The surface covered by the binder was a patch of short helix, with a strand and loops beside it, on a CHY-type domain-containing protein from Hymenobacter montanus. It mixed small hydrophobic side chains and a phenylalanine with charged residues. The binder was a nanobody, numbered here sequentially along its chain, as is the target. Every structure and binding outcome below came from computation, and none from measurement.

Target sequence: MTCYGTGVNARTQCAHYHSERDIIAIKFKCCDTFYACIQCHNEAVAHAPVVWSKTERQTEAILCGNCHSTLRIADYFAADNACPVCQAAFNPGCANHYPLYFEM

Starting nanobody: QVQLAETGGGLVQPGGARTLSCAASESILSMLLMGWYRQAPGKPRELVAEILRNGRTYYGDSLKGRFTISRDNAANTVNLQMNNLAPEDTALYYCNARPLRRGRLQDYWGQGTQVTVSS

Backbone model:
């Protein structure tokens, strides 16, 4: 899976978020493309981001930067801040940014 | 590997209530999430309700307020309470589970239980 962004590396860490646990990329509905964060998306494209609706949580819109598995939005919400496939720790602070990506 | 068995279907009068139950062959506590889906003839399968490992629940848009999903840890079942049933709720109802396992996530489905709301 290809992840785009400013200064993005193989673990989907970018210039804006690059701590050890910043290893999640999000597919944006508006362009069907994985970006490391919303700022990476907004720097790369001219269109406004479109959030995933509550009825779209079965969509594989989450990419784990450690194992490169895609996850459904529902899988990600069910995970206890760790990838359910490879067990790599996710940044729990990402939950504060969910409304930027997902209808809550 | 994971086996899911739905019970509680049948014929019900409009305005009636019914509880569906999904028994799992493995602990429901080992699931990342479990849910109920339904499919009416000629329509795609749609999400009714899901319950996540952390206890959060989500519902399909058209079902909000009438249906409640819950876990019964002692019985090892995930239950769907359906209230104020209408003919449009007539469908085959399927239990779904995604076990929390290293290496991959995979859907498991029951055979389904028919709920028929008479007109």
């Amino acid at each position: 899976m290809t992840c785009y962004g400013t200064g993005v590396n193989a673990r989907t860490q970018c210039a804006h978020y690059h701590s050890e646990r910043d290893i999640i990329a999000i597919k944006f509905k508006c362009c069907d493309t994985f970006y490391a964060c919303i700022q990476c998306h907004n720097e790369a494209v001219a269109h406004a981001p479109v959030v995933w609706s509550k009825t779209e949580r079965q969509t594989e819109a989450i990419l784990c930067g450690n194992c490169h598995s895609t996850l459904r939005i529902a899988d990600y919400f069910a995970a206890d801040n760790a990838c359910p496939v490879c067990q790599a720790a996710f940044n729990p602070g990402c939950a504060n940014h969910y409304p930027l990506y997902f209808e809550m | 590997q994971v086996q899911l068995a739905e019970t509680g279907g049948g014929l019900v009068q409009p305005g009636g209530a019914r509880t569906l139950s999904c028994a799992a062959s493995e602990s429901i506590l080992s699931m990342l999430l479990m849910g109920w889906y339904r499919q009416a003839p000629g329509k795609p399968r749609e999400l009714v309700a899901e319950i996540l490992r952390n206890g959060r629940t989500y519902y399909g848009d058209s079902l909000k307020g009438r249906f409640t999903i819950s876990r019964d840890n002692a019985a090892n079942t995930v239950n769907l309470q359906m209230n104020n049933l209408a003919p449009e709720d007539t469908a085959l109802y399927y239990c779904n589970a995604r076990p929390l396992r290293r290496g991959r996530l995979q859907d498991y489905w029951g055979q389904g239980t028919q709920v028929t709301v008479s007109s």

At the start, the binder's CDR1 and CDR2 lay against the target's helix, from Ala74 to Ala78, while CDR3 reached the target's Arg72, Asp75, Pro84 and Val85. Each round edited the parent, meaning the best design so far, and was compared with it.

Round 1 made R56L in CDR2, and predicted binding was essentially unchanged. Neither arginine nor leucine held a steady contact with the target, so the lost charge apparently mattered little. The binder's Tyr58 gained a hydrogen bond to the target's Arg57, but the parent stayed.

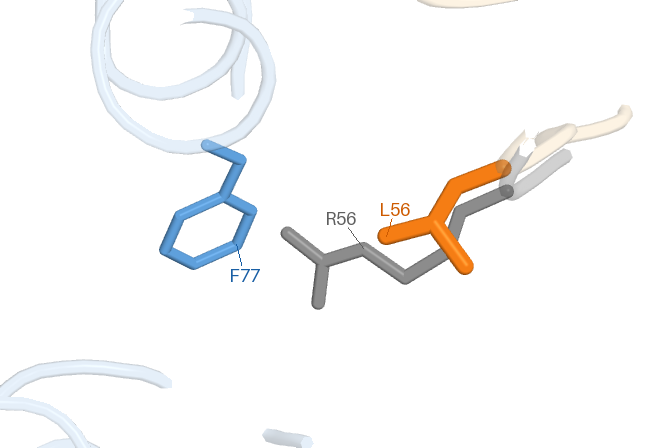
R56L near the target's Phe77, with the old side chain gray, the new one orange and target residues blue. Each close-up shows one of several predicted models, with close polar atoms joined by dashes; only those that persist from model to model count as bonds in the text.

Round 2 combined Y58F in CDR2 with R98L in CDR3, and the variant was predicted to bind far worse. In the parent, Tyr58 rested on the target's Arg57, while Arg98 lay against the target's Arg72 and formed a salt bridge with Asp75. The variant could not be placed reliably. Leucine cannot form that bridge, a plausible cause, although this round could not separate the edits.

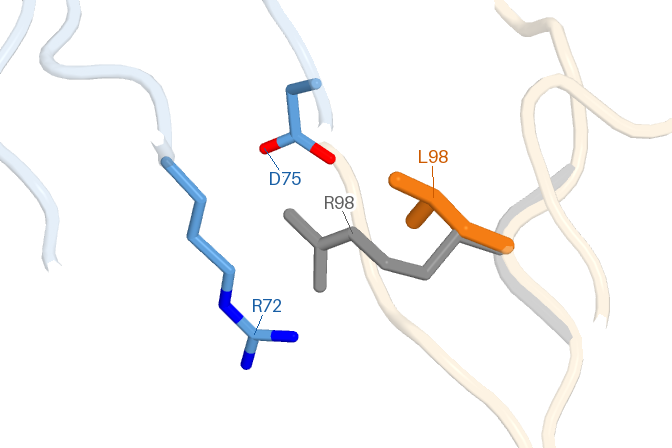
R98L with the target's Arg72 and Asp75, the variant laid onto the parent's pose.

In round 3, R56F was strongly disfavored by the calculation. No dependable binding arrangement emerged, even though Arg56 had no steady contact to lose. Since leucine had been tolerated, a rigid aromatic ring may have been hard to accommodate here.

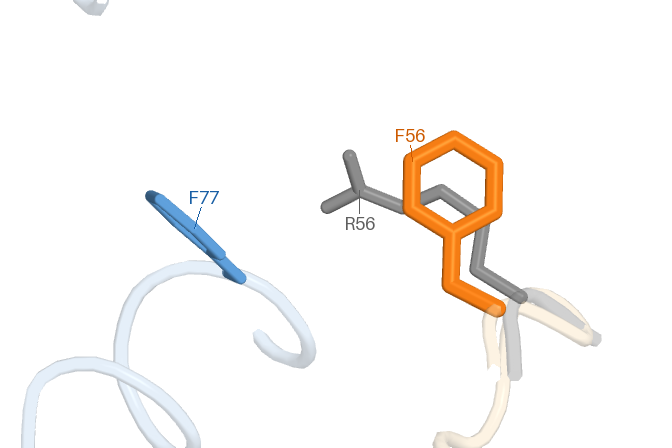
R56F near the target's Phe77.

Round 4 tried L52Y in CDR2, which was expected to be a stronger binder. Tyrosine sat against the target's Phe77 and Ala78, as leucine had, and the binder's Leu32 gained contact with the target's Ala79. The broader ring may have covered this nonpolar part of the helix more fully. This design became the parent.

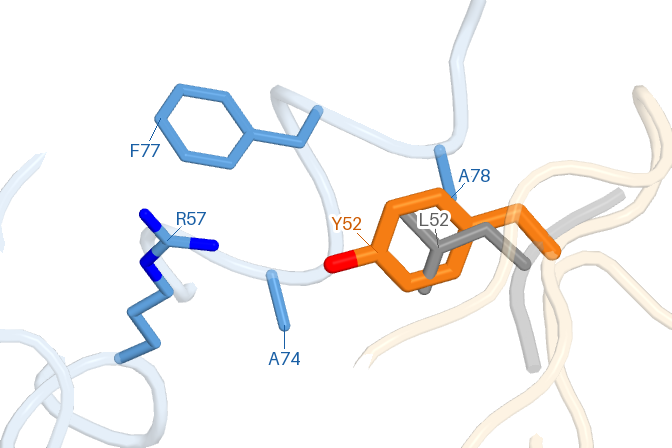
L52Y among the target's Arg57, Ala74, Phe77 and Ala78.

With R98K in round 5, the nanobody was predicted to bind far worse. Arg98's bridge to the target's Asp75 and its contact with Arg72 gave way to an uncertain placement. Lysine kept the charge, so charge alone seemed insufficient. Arginine's flat guanidinium group can donate several hydrogen bonds and stack against another arginine despite their like charges, and both abilities may have mattered.

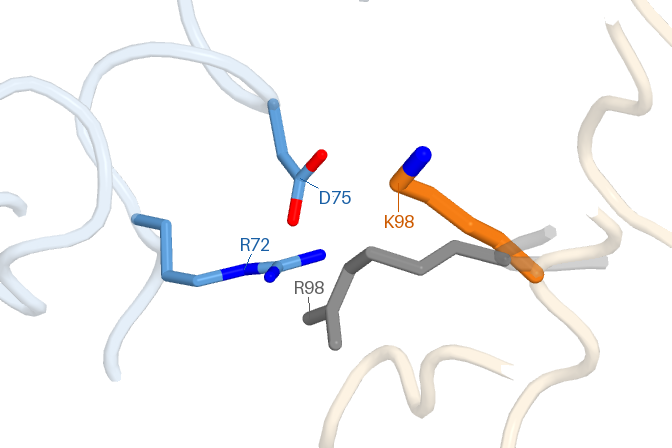
R98K with the target's Arg72 and Asp75.

Round 6 paired Y58F with Q106R in CDR3, and the calculation favored the result. Tyr58 had by now been hydrogen bonding to the backbone of the target's Lys54. Phenylalanine gave up that bond but still lay against Lys54 and Arg57, whose long side chains offer a ring some nonpolar surface. Position 106 had no steady contact before or after, and the binder's Gly103 lost its backbone hydrogen bond to the target's Val85. The contacts did not explain the gain, and neither edit could be credited alone. Both were carried forward.

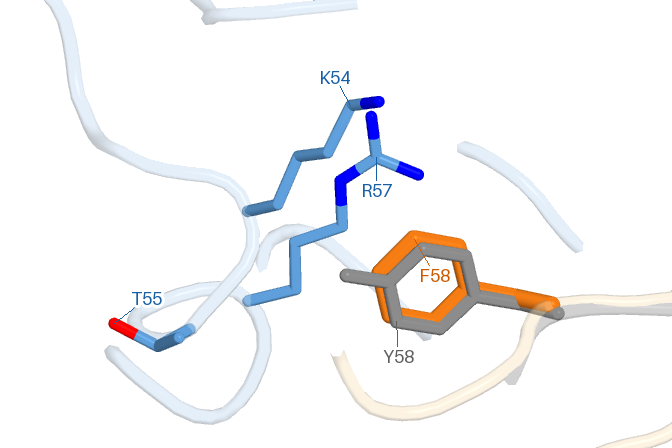
Y58F with the target's Lys54, Thr55 and Arg57.

Round 7 introduced D107H in CDR3, giving what was expected to be a much weaker binder. Asp107 had formed a salt bridge with the target's Arg72, and the histidine variant found no convincing position on the target. A mostly neutral ring was probably a poor substitute for the carboxylate.

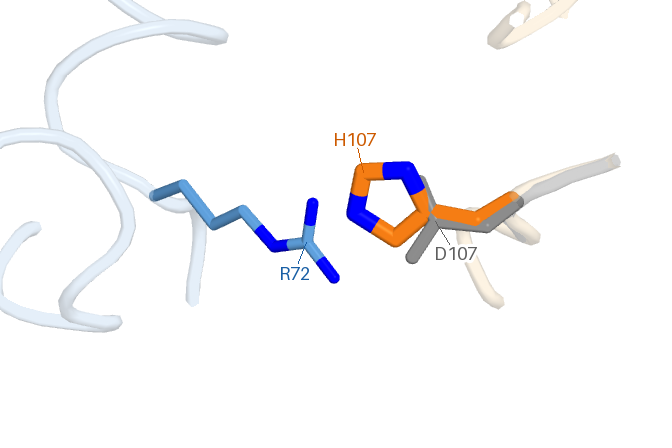
D107H with the target's Arg72, the variant laid onto the parent's pose.

R56W and R98H came together in round 8 and were heavily disfavored by the calculation. In this parent, Arg56 hydrogen bonded to the backbone of the target's Phe77. Tryptophan instead pressed against Arg57, Ala74 and Phe77, while His98 kept none of arginine's hold on Arg72 and Asp75. The whole binder shifted. Its Glu50 and Tyr52 found new hydrogen bonds, but its Leu33 left the helix and its Tyr37 lost a bond to the target's Gln58. Either edit could have been responsible, and the new contacts evidently did not compensate.

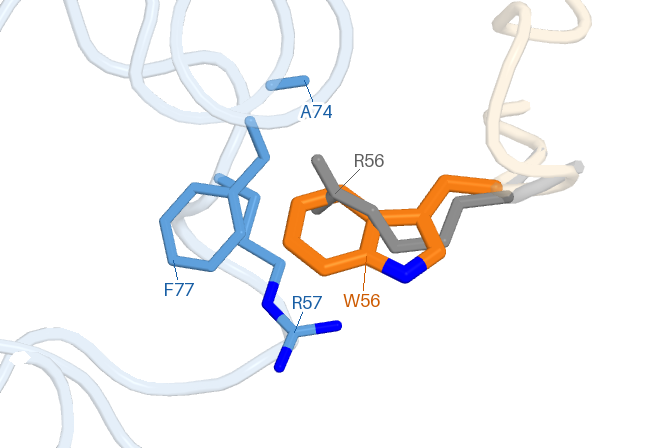
R56W with the target's Arg57, Ala74 and Phe77, the parent laid onto the variant's pose.

Round 9 made L33S in CDR1, and predicted binding became far worse. Leu33 had covered the target's Ala74 and Ala78, whereas the serine variant had no trustworthy fit. Alanines offer only methyl groups, so a short polar side chain probably left this hydrophobic spot unfilled.

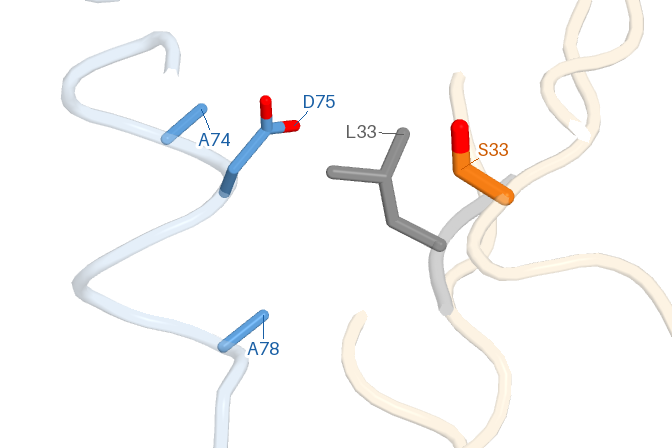
L33S with the target's Ala74, Asp75 and Ala78.

For N54R in CDR2, round 10, the calculation showed no real preference. Asparagine had only grazed the target's Phe77, Ala78 and Asp80, while arginine reached Asp80 and formed a salt bridge. Such a bridge may only have repaid the cost of shedding water and restraining a flexible side chain. The parent was kept.

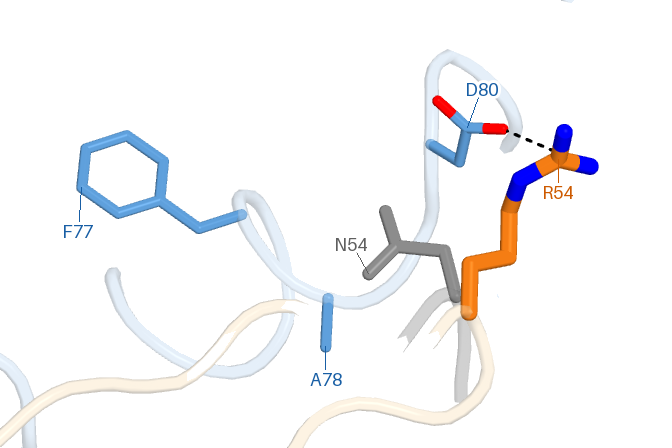
N54R with the target's Phe77, Ala78 and Asp80.

Round 11 tested G103W in CDR3, which was predicted to bind worse. Tryptophan merely brushed the target's Val85, as glycine had. The large ring gained no packing and may have restricted a loop shape that glycine allowed.

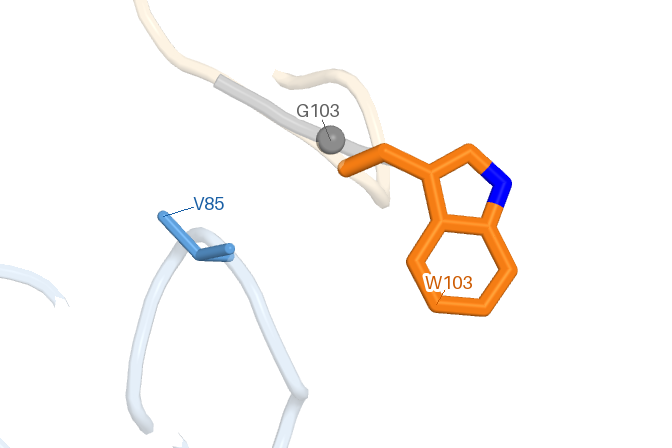
G103W near the target's Val85.

After D107S in round 12, the design was expected to be a far weaker binder. Serine made only glancing contact with the target's Arg72, and the salt bridge was gone. A new hydrogen bond from the binder's Glu50 to the target's Gln58 did not offset this. As with histidine, the missing negative charge was the likely cause.

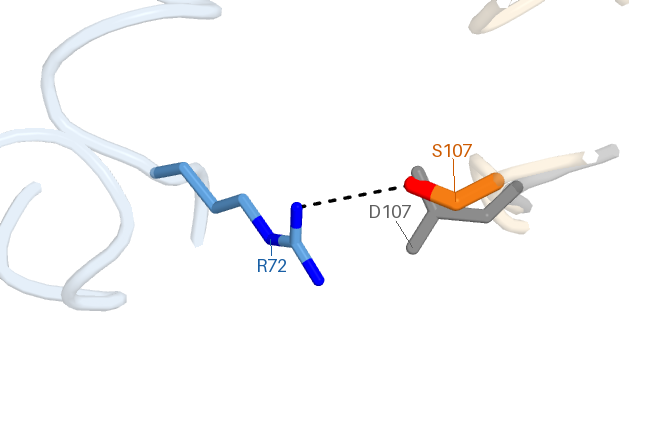
D107S with the target's Arg72.

Round 13 brought P99A in CDR3, and this variant was predicted to bind better. Neither residue contacted the target steadily, and the binder's neighboring Leu100 lost its contact with the target's Pro84, so the contacts gave no explanation. Removing proline's backbone constraint may have let the loop settle more comfortably around Arg98. The variant became the parent.

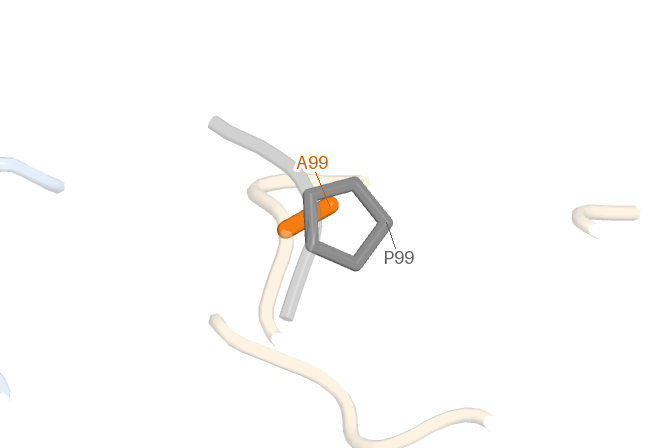
P99A, with no target residue close enough to be drawn.

The calculation strongly disfavored D107R in round 14. The salt bridge partner of the target's Arg72 became a like charge, and no credible complex was found. Repulsion probably added to the loss of the bridge, consistent with a need for an acidic residue here.

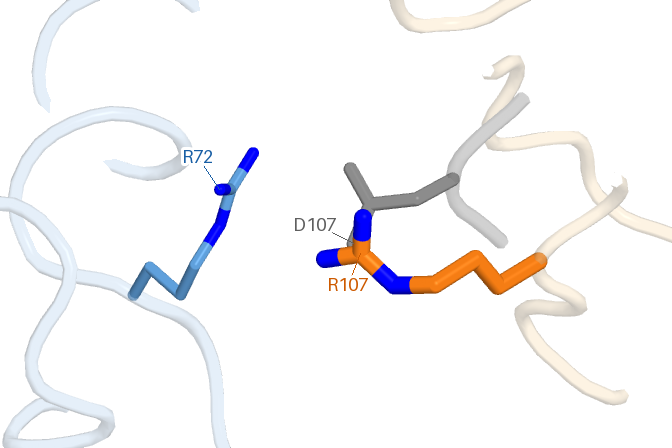
D107R with the target's Arg72.

Round 15 made R106Y, which was predicted to bind about as well as the parent. Neither side chain engaged the target steadily, suggesting that this position did not specifically need a positive charge. Arg106 stayed.

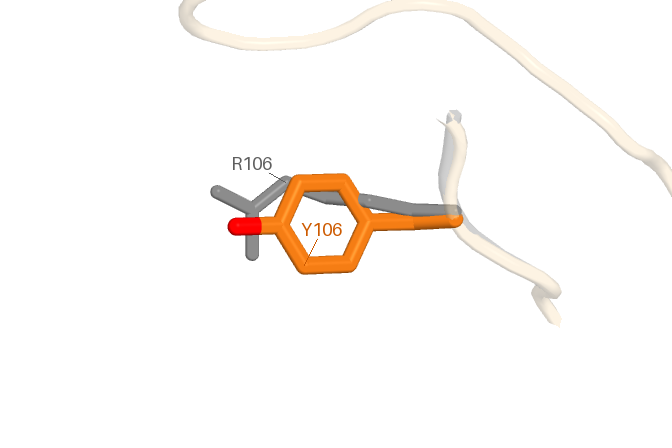
R106Y, with no target residue close enough to be drawn.

In round 16, L33P gave a design expected to be a much weaker binder. Leucine's packing against the target's Ala74 and Ala78 was replaced by no reliable arrangement at all. Like serine, proline lacks leucine's reach, and it may also have distorted the backbone.

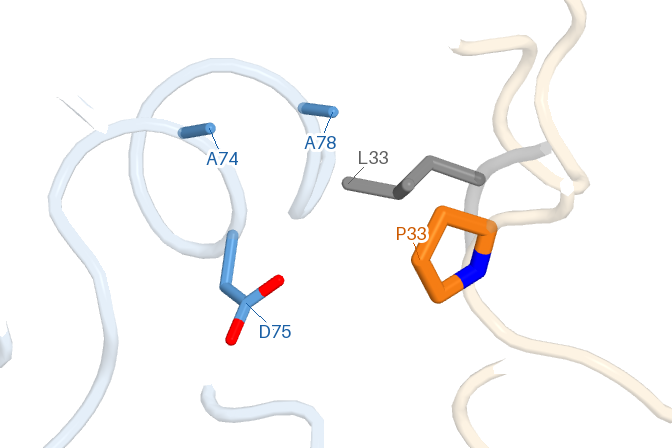
L33P with the target's Ala74, Asp75 and Ala78.

The best design overall came from round 13 and carried L52Y, Y58F, P99A and Q106R. It was predicted to bind far better than the starting nanobody, with a confidently modelled interface.

Final nanobody: QVQLAETGGGLVQPGGARTLSCAASESILSMLLMGWYRQAPGKPRELVAEIYRNGRTFYGDSLKGRFTISRDNAANTVNLQMNNLAPEDTALYYCNARALRRGRLRDYWGQGTQVTVSS

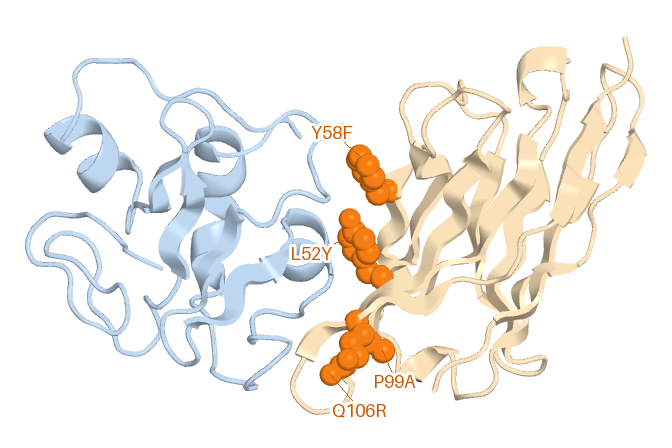
The final complex, with the target pale blue, the binder pale orange and side chains that differ from the start as orange spheres.

Against this target, the predictions favored a matched pair of charges in CDR3: arginine at binder position 98, bridging to the target's Asp75 and lying against Arg72, and aspartate at 107, bridging to Arg72. They also favored nonpolar cover for the helix, with leucine at 33 over the target's Ala74 and Ala78 and tyrosine at 52 over Phe77 and Ala78. The binder's Leu32, Leu100 and Leu105 extended the packing toward the target's Pro84 and Val85, though they were never varied. An aromatic ring at 58 lay against the target's Lys54 and Arg57, and alanine was preferred to proline at 99.

The edits to avoid, by these predictions, were replacing Arg98 even with lysine, removing the acid at 107, shortening Leu33, and placing a bulky aromatic at 56 or 103. Positions 54 and 106 tolerated the changes tried, and an added salt bridge to the target's Asp80 brought no predicted gain.